# Substitutions in a minibinder against UPF0102 protein HED60_18830

The target is UPF0102 protein HED60_18830 from Planctomycetales.

Target sequence: MRRWMQLLMRGPDRAVTLGARGERAAASHLKHTGYRILAKNLRSRFGEIDLLAEHRPSGTIIIVEVKTMRSEDPPPEVHVDHHKRRKLSALASQLVKRYRLEDRPVRFDVIGIVWPEGEKQPSRLTHHEAAFESTL

Starting binder sequence: MEMTEEERKERIKELKRQLRRAKRDYRRYKKAYDKEKAKSEGEQDDDEIMLDRIVLKYLRWRIADLKEEIAELEAM

A model of the two together, with the target as the first chain:
Amino acid sequence: MRRWMQLLMRGPDRAVTLGARGERAAASHLKHTGYRILAKNLRSRFGEIDLLAEHRPSGTIIIVEVKTMRSEDPPPEVHVDHHKRRKLSALASQLVKRYRLEDRPVRFDVIGIVWPEGEKQPSRLTHHEAAFESTL
Amino acid sequence: MEMTEEERKERIKELKRQLRRAKRDYRRYKKAYDKEKAKSEGEQDDDEIMLDRIVLKYLRWRIADLKEEIAELEAM
């Protein structure tokens, strides 16, 4: 095994994608601002959710889309397209049926993250509560 | 005072009703989860297992929160 591969495998900074870093930062933000994480990277036949959380003070179930980019142009939060919104709404409907959440609000949030190349921390994290409404 | 004794007693009754429902739902999903997990790996529905796990996690938190709020109101 080459020496440089040994260093990469032993180092704490193994290749982590930009998206994975962004999702970790978003999860940390949620934990520190009154949320409890129910699921990360939920992938099923019903759809995909980056983060599923409960806002403890309100009891609101939060479906969170995380958008991570290297620059602010365009801003990350403007890129949750209509197709993605429909998929998130469909999965939310399945969760409501299963959790019996009719008397608990469900909210769709976007966390936009700007993480410039080579930086150890994001330069911006913006949490947009209720960024869009259910299409279903 | 923000809450009367009658309002406090009624709130406790409602929370206890919610607690009983949450406990029933927990047992229902736990049974479903255990039944699915008992199947051979090739026959398990991974999506159902994942969803049941999420529901059970939520219900554990919900039950703990309800018990805490009831205890706080009963101590007033």

All structures and outcomes here come from prediction, and no affinity has been measured.

## 1. Met50→Phe and Val55→Thr

The sequence containing Met50→Phe and Val55→Thr is predicted to bind more loosely than the parent sequence, the best design so far. In the binder's second helix, Met50 rests on target Leu42 and Val55 on target Tyr99. The variant cannot be placed reliably; either a rigid ring or a polar hydroxyl could disturb these hydrophobic contacts.

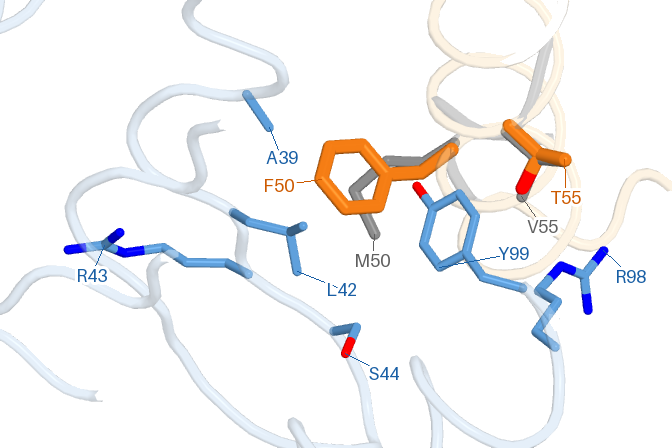
Met50→Phe and Val55→Thr on the parent's pose near target Leu42 and Tyr99, with old side chains gray, new ones orange and target residues blue. Each close-up shows one of several predicted models, with close polar atoms joined by dashes; only those that persist from model to model count as bonds in the text.

## 2. Tyr29→His and Lys57→Met

Relative to the parent sequence, Tyr29→His with Lys57→Met is likely detrimental to binding. Binder Tyr29, in the first helix, hydrogen-bonds to the backbone of target Arg98, and binder Lys57, in the second, to that of target Ile37. The variant's pose is uncertain, and the two effects cannot be separated.

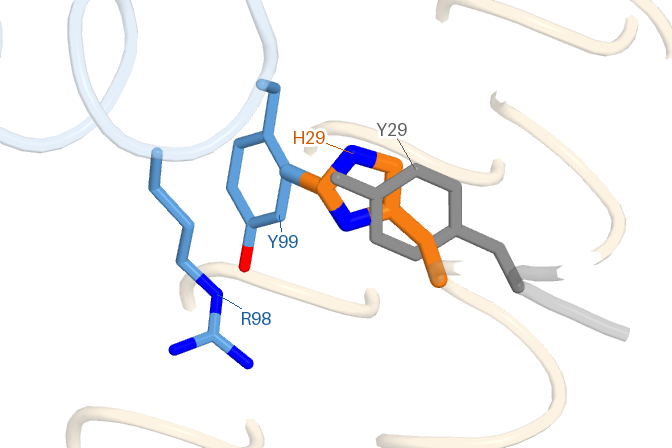
Tyr29→His beside target Arg98 and Tyr99.

## 3. Glu48→Lys

Glu48→Lys is likely a setback. Binder Glu48, in the second helix, forms salt bridges with target Arg45 and Arg98. No dependable pose emerges for lysine, but reversing the charge presumably turns both attractions into repulsions.

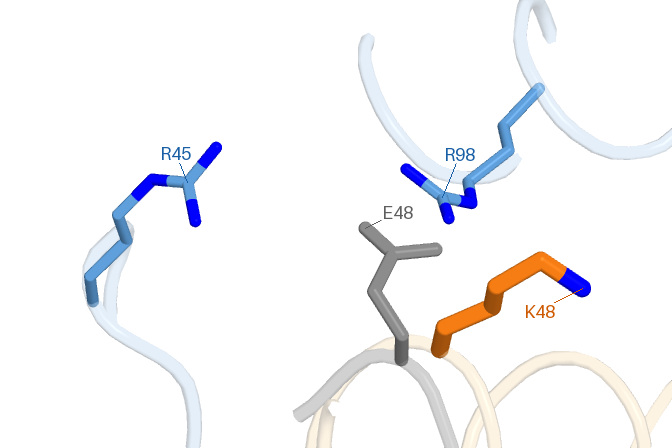
Glu48→Lys with target Arg45 and Arg98.

## 4. Tyr29→Glu

Tyr29→Glu in the binder is expected to leave affinity about intact, and the parent sequence is kept. The hydrogen bond to the backbone of target Arg98 gives way to a glancing contact, while binder Lys57 and Tyr58 gain contacts with target Leu38 and Ile61, respectively. The bond appears dispensable, or these gains offset its loss.

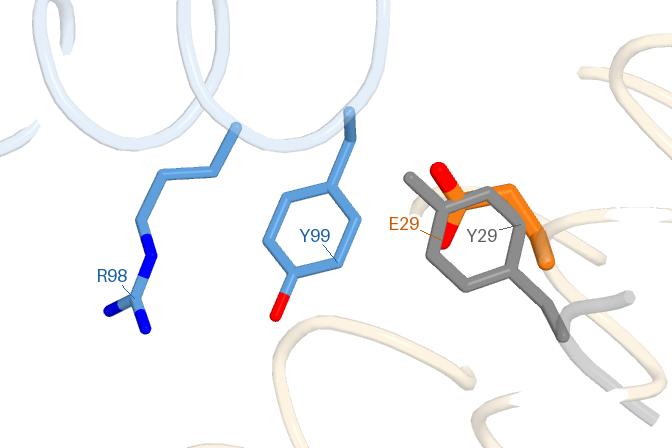
Tyr29→Glu near target Arg98 and Tyr99.

## 5. Asp52→Tyr

Following Asp52→Tyr, the binder is predicted to bind about as strongly as before, so the parent sequence stands. Neither side chain at this second-helix position holds a steady contact with the target, which probably explains the tolerance.

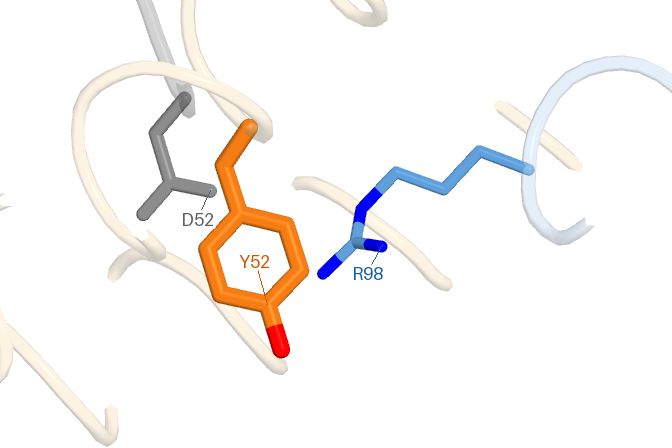
Asp52→Tyr with target Arg98.

## 6. Leu51→Glu

The sequence containing Leu51→Glu is predicted to bind more loosely. Binder Leu51 lies against target Phe46 and Arg98, whereas the variant has no trustworthy placement. Despite the nearby arginine, the site seems to need a nonpolar surface, and a carboxylate is costly to shield from water.

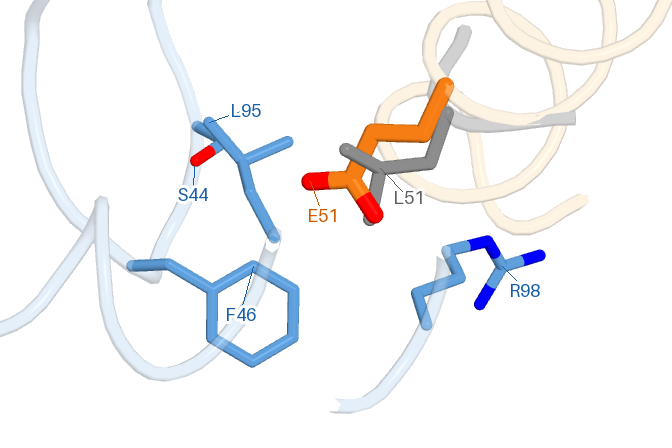
Leu51→Glu on the parent's pose among target Phe46, Leu95 and Arg98.

## 7. Asp45→Ser

Asp45→Ser is likely detrimental to binding relative to the parent sequence. Asp45, in the loop between the binder's helices, pairs with target Arg45. The variant's pose is unresolved, but neutral serine cannot make that salt bridge, a plausible cause of the decline.

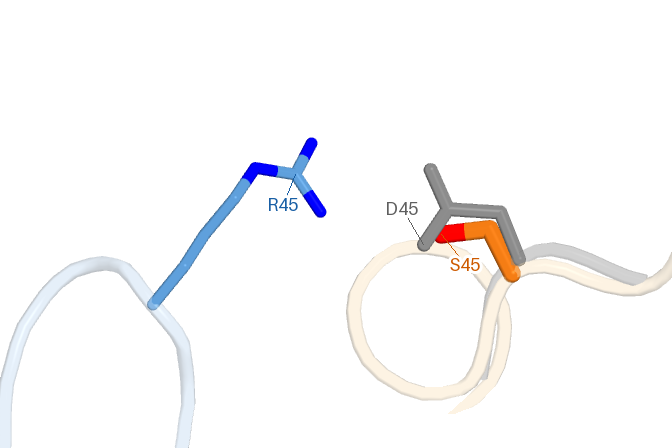
Asp45→Ser on the parent's pose beside target Arg45.

## 8. Asp25→Pro and Tyr58→Glu

Asp25→Pro with Tyr58→Glu is likely a setback. Binder Asp25 forms a salt bridge with target Arg100, while binder Tyr58 touches target Glu54 and Arg104 and hydrogen-bonds to the latter. No reliable complex is obtained. Proline may distort the first helix, and glutamate trades a broad ring for a charge near target Glu54; either could be responsible.

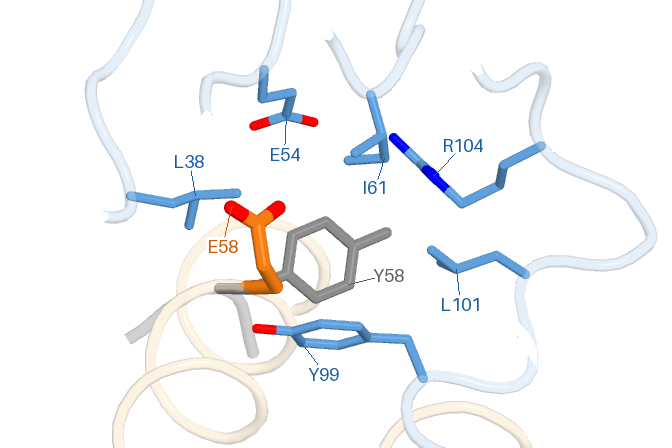
Tyr58→Glu on the parent's pose near target Glu54, Ile61 and Arg104.

## 9. Asp47→Glu and Trp61→Phe

Asp47→Glu and Trp61→Phe together are expected to leave affinity roughly intact, and neither is adopted. Like aspartate, binder Glu47 contacts target Ser44 and holds target Arg45 through a salt bridge and a backbone hydrogen bond. Binder Phe61 still covers target Arg36 and Leu38 but loses Ile37. Binder Lys57 gains target Leu38, and binder Glu48 releases target Arg45. Conserving charge and aromatic character apparently preserves enough of the interface.

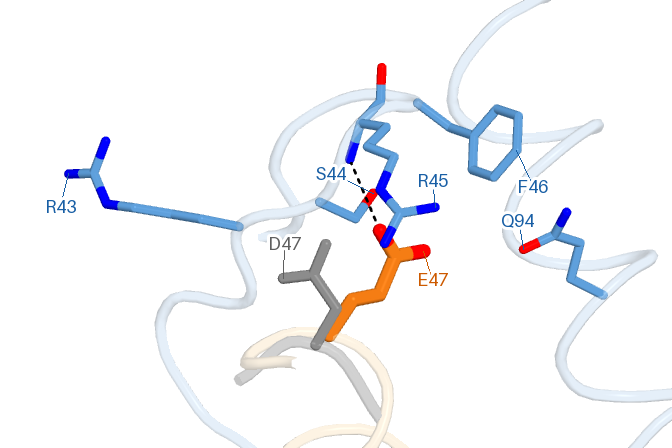
Asp47→Glu with target Ser44 and Arg45.

## 10. Asp47→Ala and Met50→Phe

Following Asp47→Ala and Met50→Phe, the binder is predicted to bind more weakly. Alanine lacks the carboxylate that engages target Arg45, and phenylalanine again replaces the flexible side chain on target Leu42. The pose is doubtful, and neither substitution is tested alone.

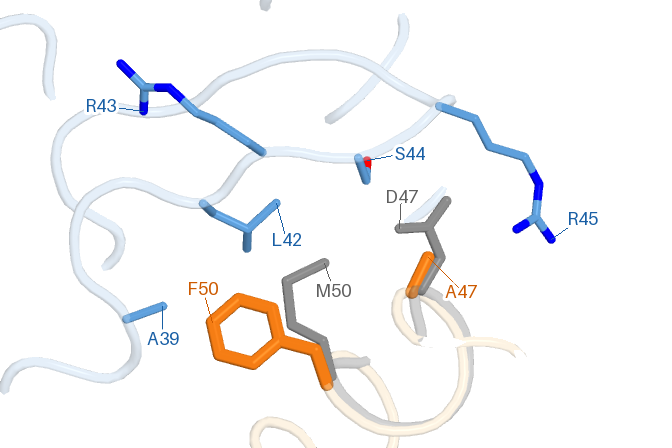
Asp47→Ala and Met50→Phe on the parent's pose near target Leu42 and Arg45.

## 11. Asp25→Ser and Asp47→Phe

The sequence containing Asp25→Ser and Asp47→Phe is predicted to bind more loosely. It removes the acidic partners of target Arg100 and Arg45, respectively, and finds no convincing pose. The result fits a need for negative charge at binder position 47 without establishing it.

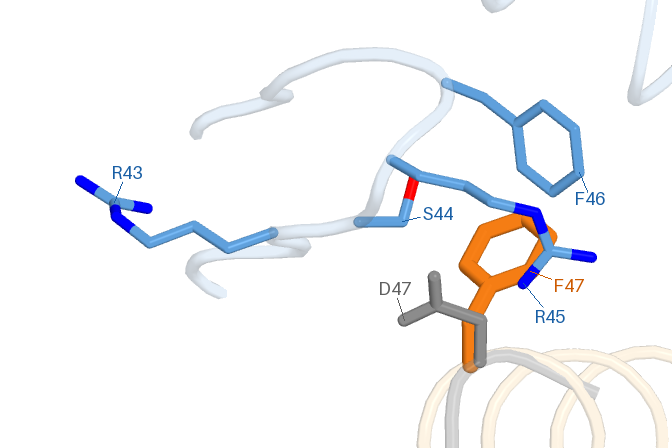
Asp47→Phe on the parent's pose beside target Ser44, Arg45 and Phe46.

## 12. Arg28→Ser and Ile54→Phe

Relative to the parent sequence, Arg28→Ser with Ile54→Phe is likely detrimental to binding. Serine removes a positive charge near target Arg100, which might seem helpful. Binder Ile54, however, nestles against target Ala39 and Leu42, where a ring may not fit. Without a dependable pose or separate tests, crowding remains a guess.

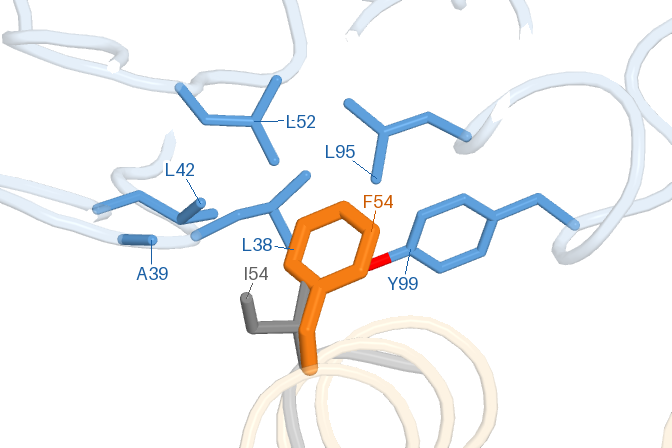
Ile54→Phe on the parent's pose near target Ala39, Leu42 and Leu52.

## 13. Tyr29→Lys and Glu48→Lys

Tyr29→Lys with Glu48→Lys is likely a setback, and the variant cannot be positioned reliably. Both lysines replace partners of target Arg98 with a like charge. Glu48→Lys was unfavorable alone, so it may suffice to explain the result.

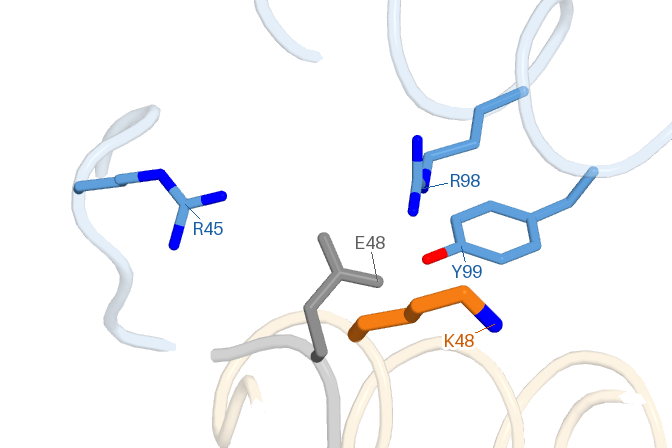
Glu48→Lys near target Arg45, Arg98 and Tyr99.

## 14. Val55→Leu

Val55→Leu in the binder is expected to raise affinity, and this variant becomes the parent sequence. Both side chains contact target Tyr99, but leucine reaches farther and suits a helix better, which may improve the fit. Neighboring hydrogen bonds also move along the target backbone: that of binder Tyr29 from Arg98 to Tyr99, and that of binder Lys57 from Ile37 to Leu38.

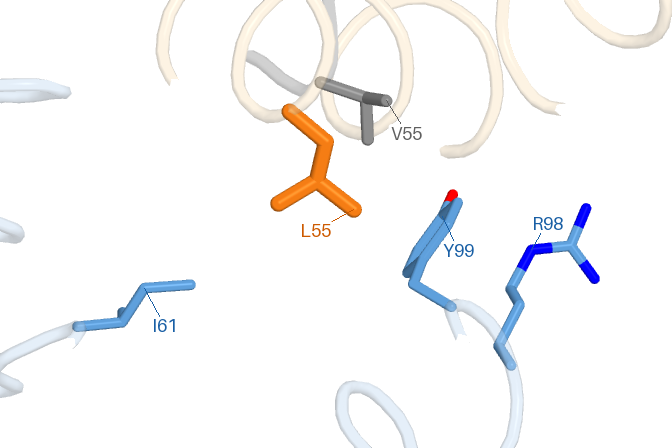
Val55→Leu with target Ile61, Arg98 and Tyr99.

## 15. Ile54→Phe and Arg62→Phe

Following Ile54→Phe and Arg62→Phe, the binder is predicted to bind far more weakly, with no credible pose. Binder Arg62 touches target Gly59 and lies near the like charge of target Arg104. Removing that charge does not rescue a second variant carrying Phe54. Suspicion grows that the ring crowds target Ala39 and Leu42, although Phe62 may also contribute.

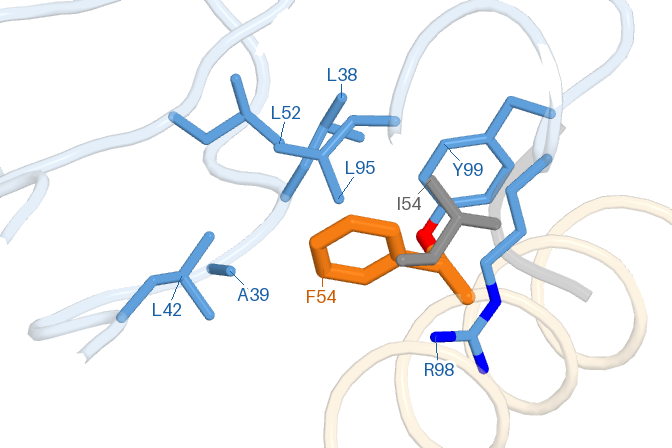
Ile54→Phe near target Ala39, Leu42 and Leu95.

## 16. Asp25→Ser and Leu55→Met

The sequence containing Asp25→Ser and Leu55→Met is predicted to bind far more tightly and becomes the parent sequence. Binder Asp25 had come to merely graze target Tyr99 and Arg100; in a shifted pose, Ser25 hydrogen-bonds to target Glu102. Binder Met55 keeps target Tyr99 and adds Arg98.

Binder Arg28 exchanges its proximity to target Arg100 for a salt bridge with Glu102, and binder Leu51 gains target Gln94 and Arg98, while binder Tyr29 loses target Tyr99. A neutral hydroxyl plausibly lets the first helix approach a glutamate that aspartate would repel, but this variant cannot divide the credit.

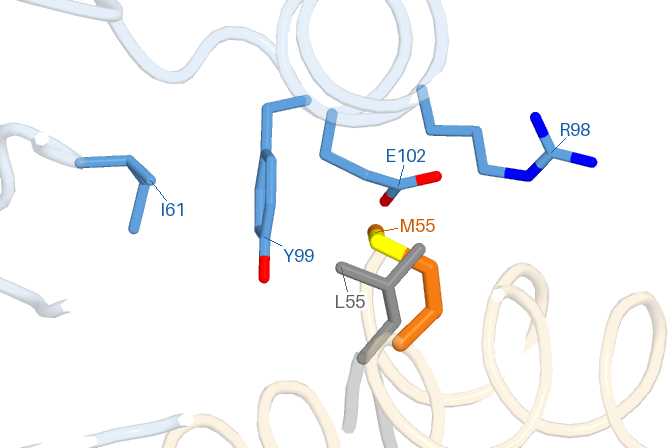
Leu55→Met beside target Arg98, Tyr99 and Glu102.

## 17. Arg21→Lys

Arg21→Lys is likely neutral for binding relative to the parent sequence, which is retained. Either residue at this first-helix position forms a salt bridge with target Asp103, so the conserved charge is probably what matters. Lysine adds a hydrogen bond to the backbone of target Leu101, and binder Tyr58 gains target Leu38, without evident benefit.

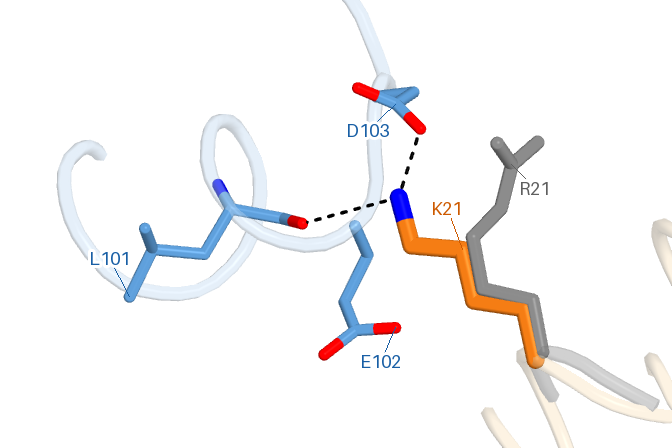
Arg21→Lys with target Leu101 and Asp103.

## 18. Arg21→Lys and Met55→Leu

Arg21→Lys with Met55→Leu is likely an improvement, and both are carried forward. Binder Lys21 again engages target Leu101 and Asp103. Binder Leu55 keeps target Tyr99 but relinquishes Arg98, which now forms a salt bridge with binder Asp52. Binder Arg28 loses its bridge to target Glu102.

Because Arg21→Lys alone was neutral, the gain points to leucine, at least alongside Lys21. This also suggests that Ser25, more than Met55, drove the gain in variant 16.

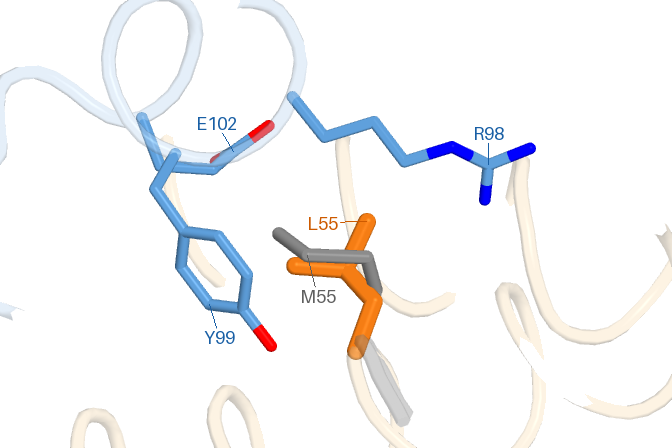
Met55→Leu near target Arg98, Tyr99 and Glu102.

## 19. Asp47→Ser and Glu48→Ala

Asp47→Ser and Glu48→Ala together are expected to lower affinity sharply, so the parent sequence stands. Binder Asp47 pairs with target Arg45, and binder Glu48 with target Arg98. The variant lacks a reliable pose, probably because neutralizing both removes adjacent electrostatic anchors.

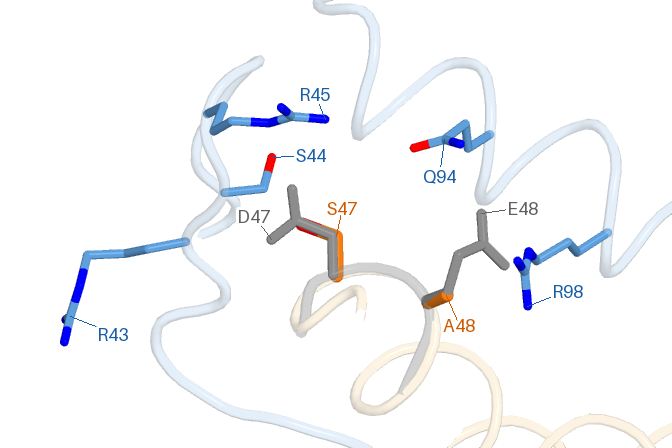
Asp47→Ser and Glu48→Ala on the parent's pose near target Arg45 and Arg98.

## Final design and preferences of the target

Variant 18 is the best overall. It differs from the start by Arg21→Lys, Asp25→Ser and Val55→Leu, has a confidently modelled interface and is predicted to bind far better.

Final binder sequence: MEMTEEERKERIKELKRQLRKAKRSYRRYKKAYDKEKAKSEGEQDDDEIMLDRILLKYLRWRIADLKEEIAELEAM

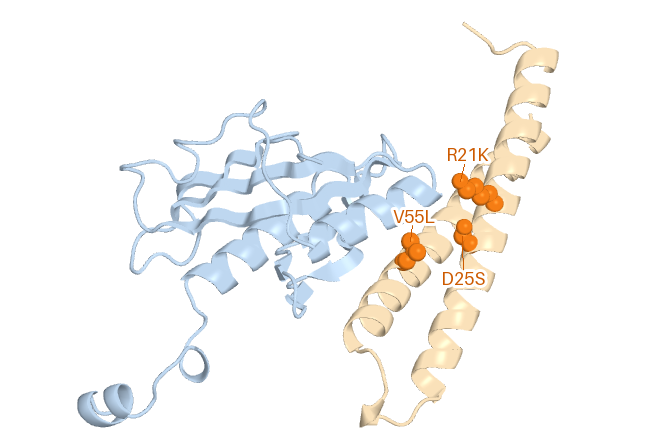
The final complex, with the target pale blue, the binder pale orange and side chains that differ from the start as orange spheres.

The predictions favor a second helix with a hydrophobic face flanked by acids. Binder Met50 and Ile54 cover target Leu42, binder Leu51 meets target Gln94, Leu95 and Arg98, and binder position 55 meets target Tyr99, where leucine outperforms valine and methionine. Aromatic residues at binder positions 58 and 61 lie over target Leu38 and its neighbors.

Binder positions 47 and 48 favor acids facing target Arg45 and Arg98, with aspartate or glutamate tolerated at 47. Binder Asp52 also reaches target Arg98, and binder Asp65, never varied, pairs with target Arg36 and Arg56. On the first helix, the models favor serine at 25 for target Glu102 and lysine or arginine at 21 for target Asp103.

The predictions most clearly disfavor lysine at binder position 48, glutamate at 51 and the joint loss of the acids at 47 and 48. Replacing binder Asp45 with serine is also unfavorable in the starting design. Phenylalanine at 50 or 54, proline at 25 and glutamate at 58 warrant caution, although each was tested only alongside another substitution.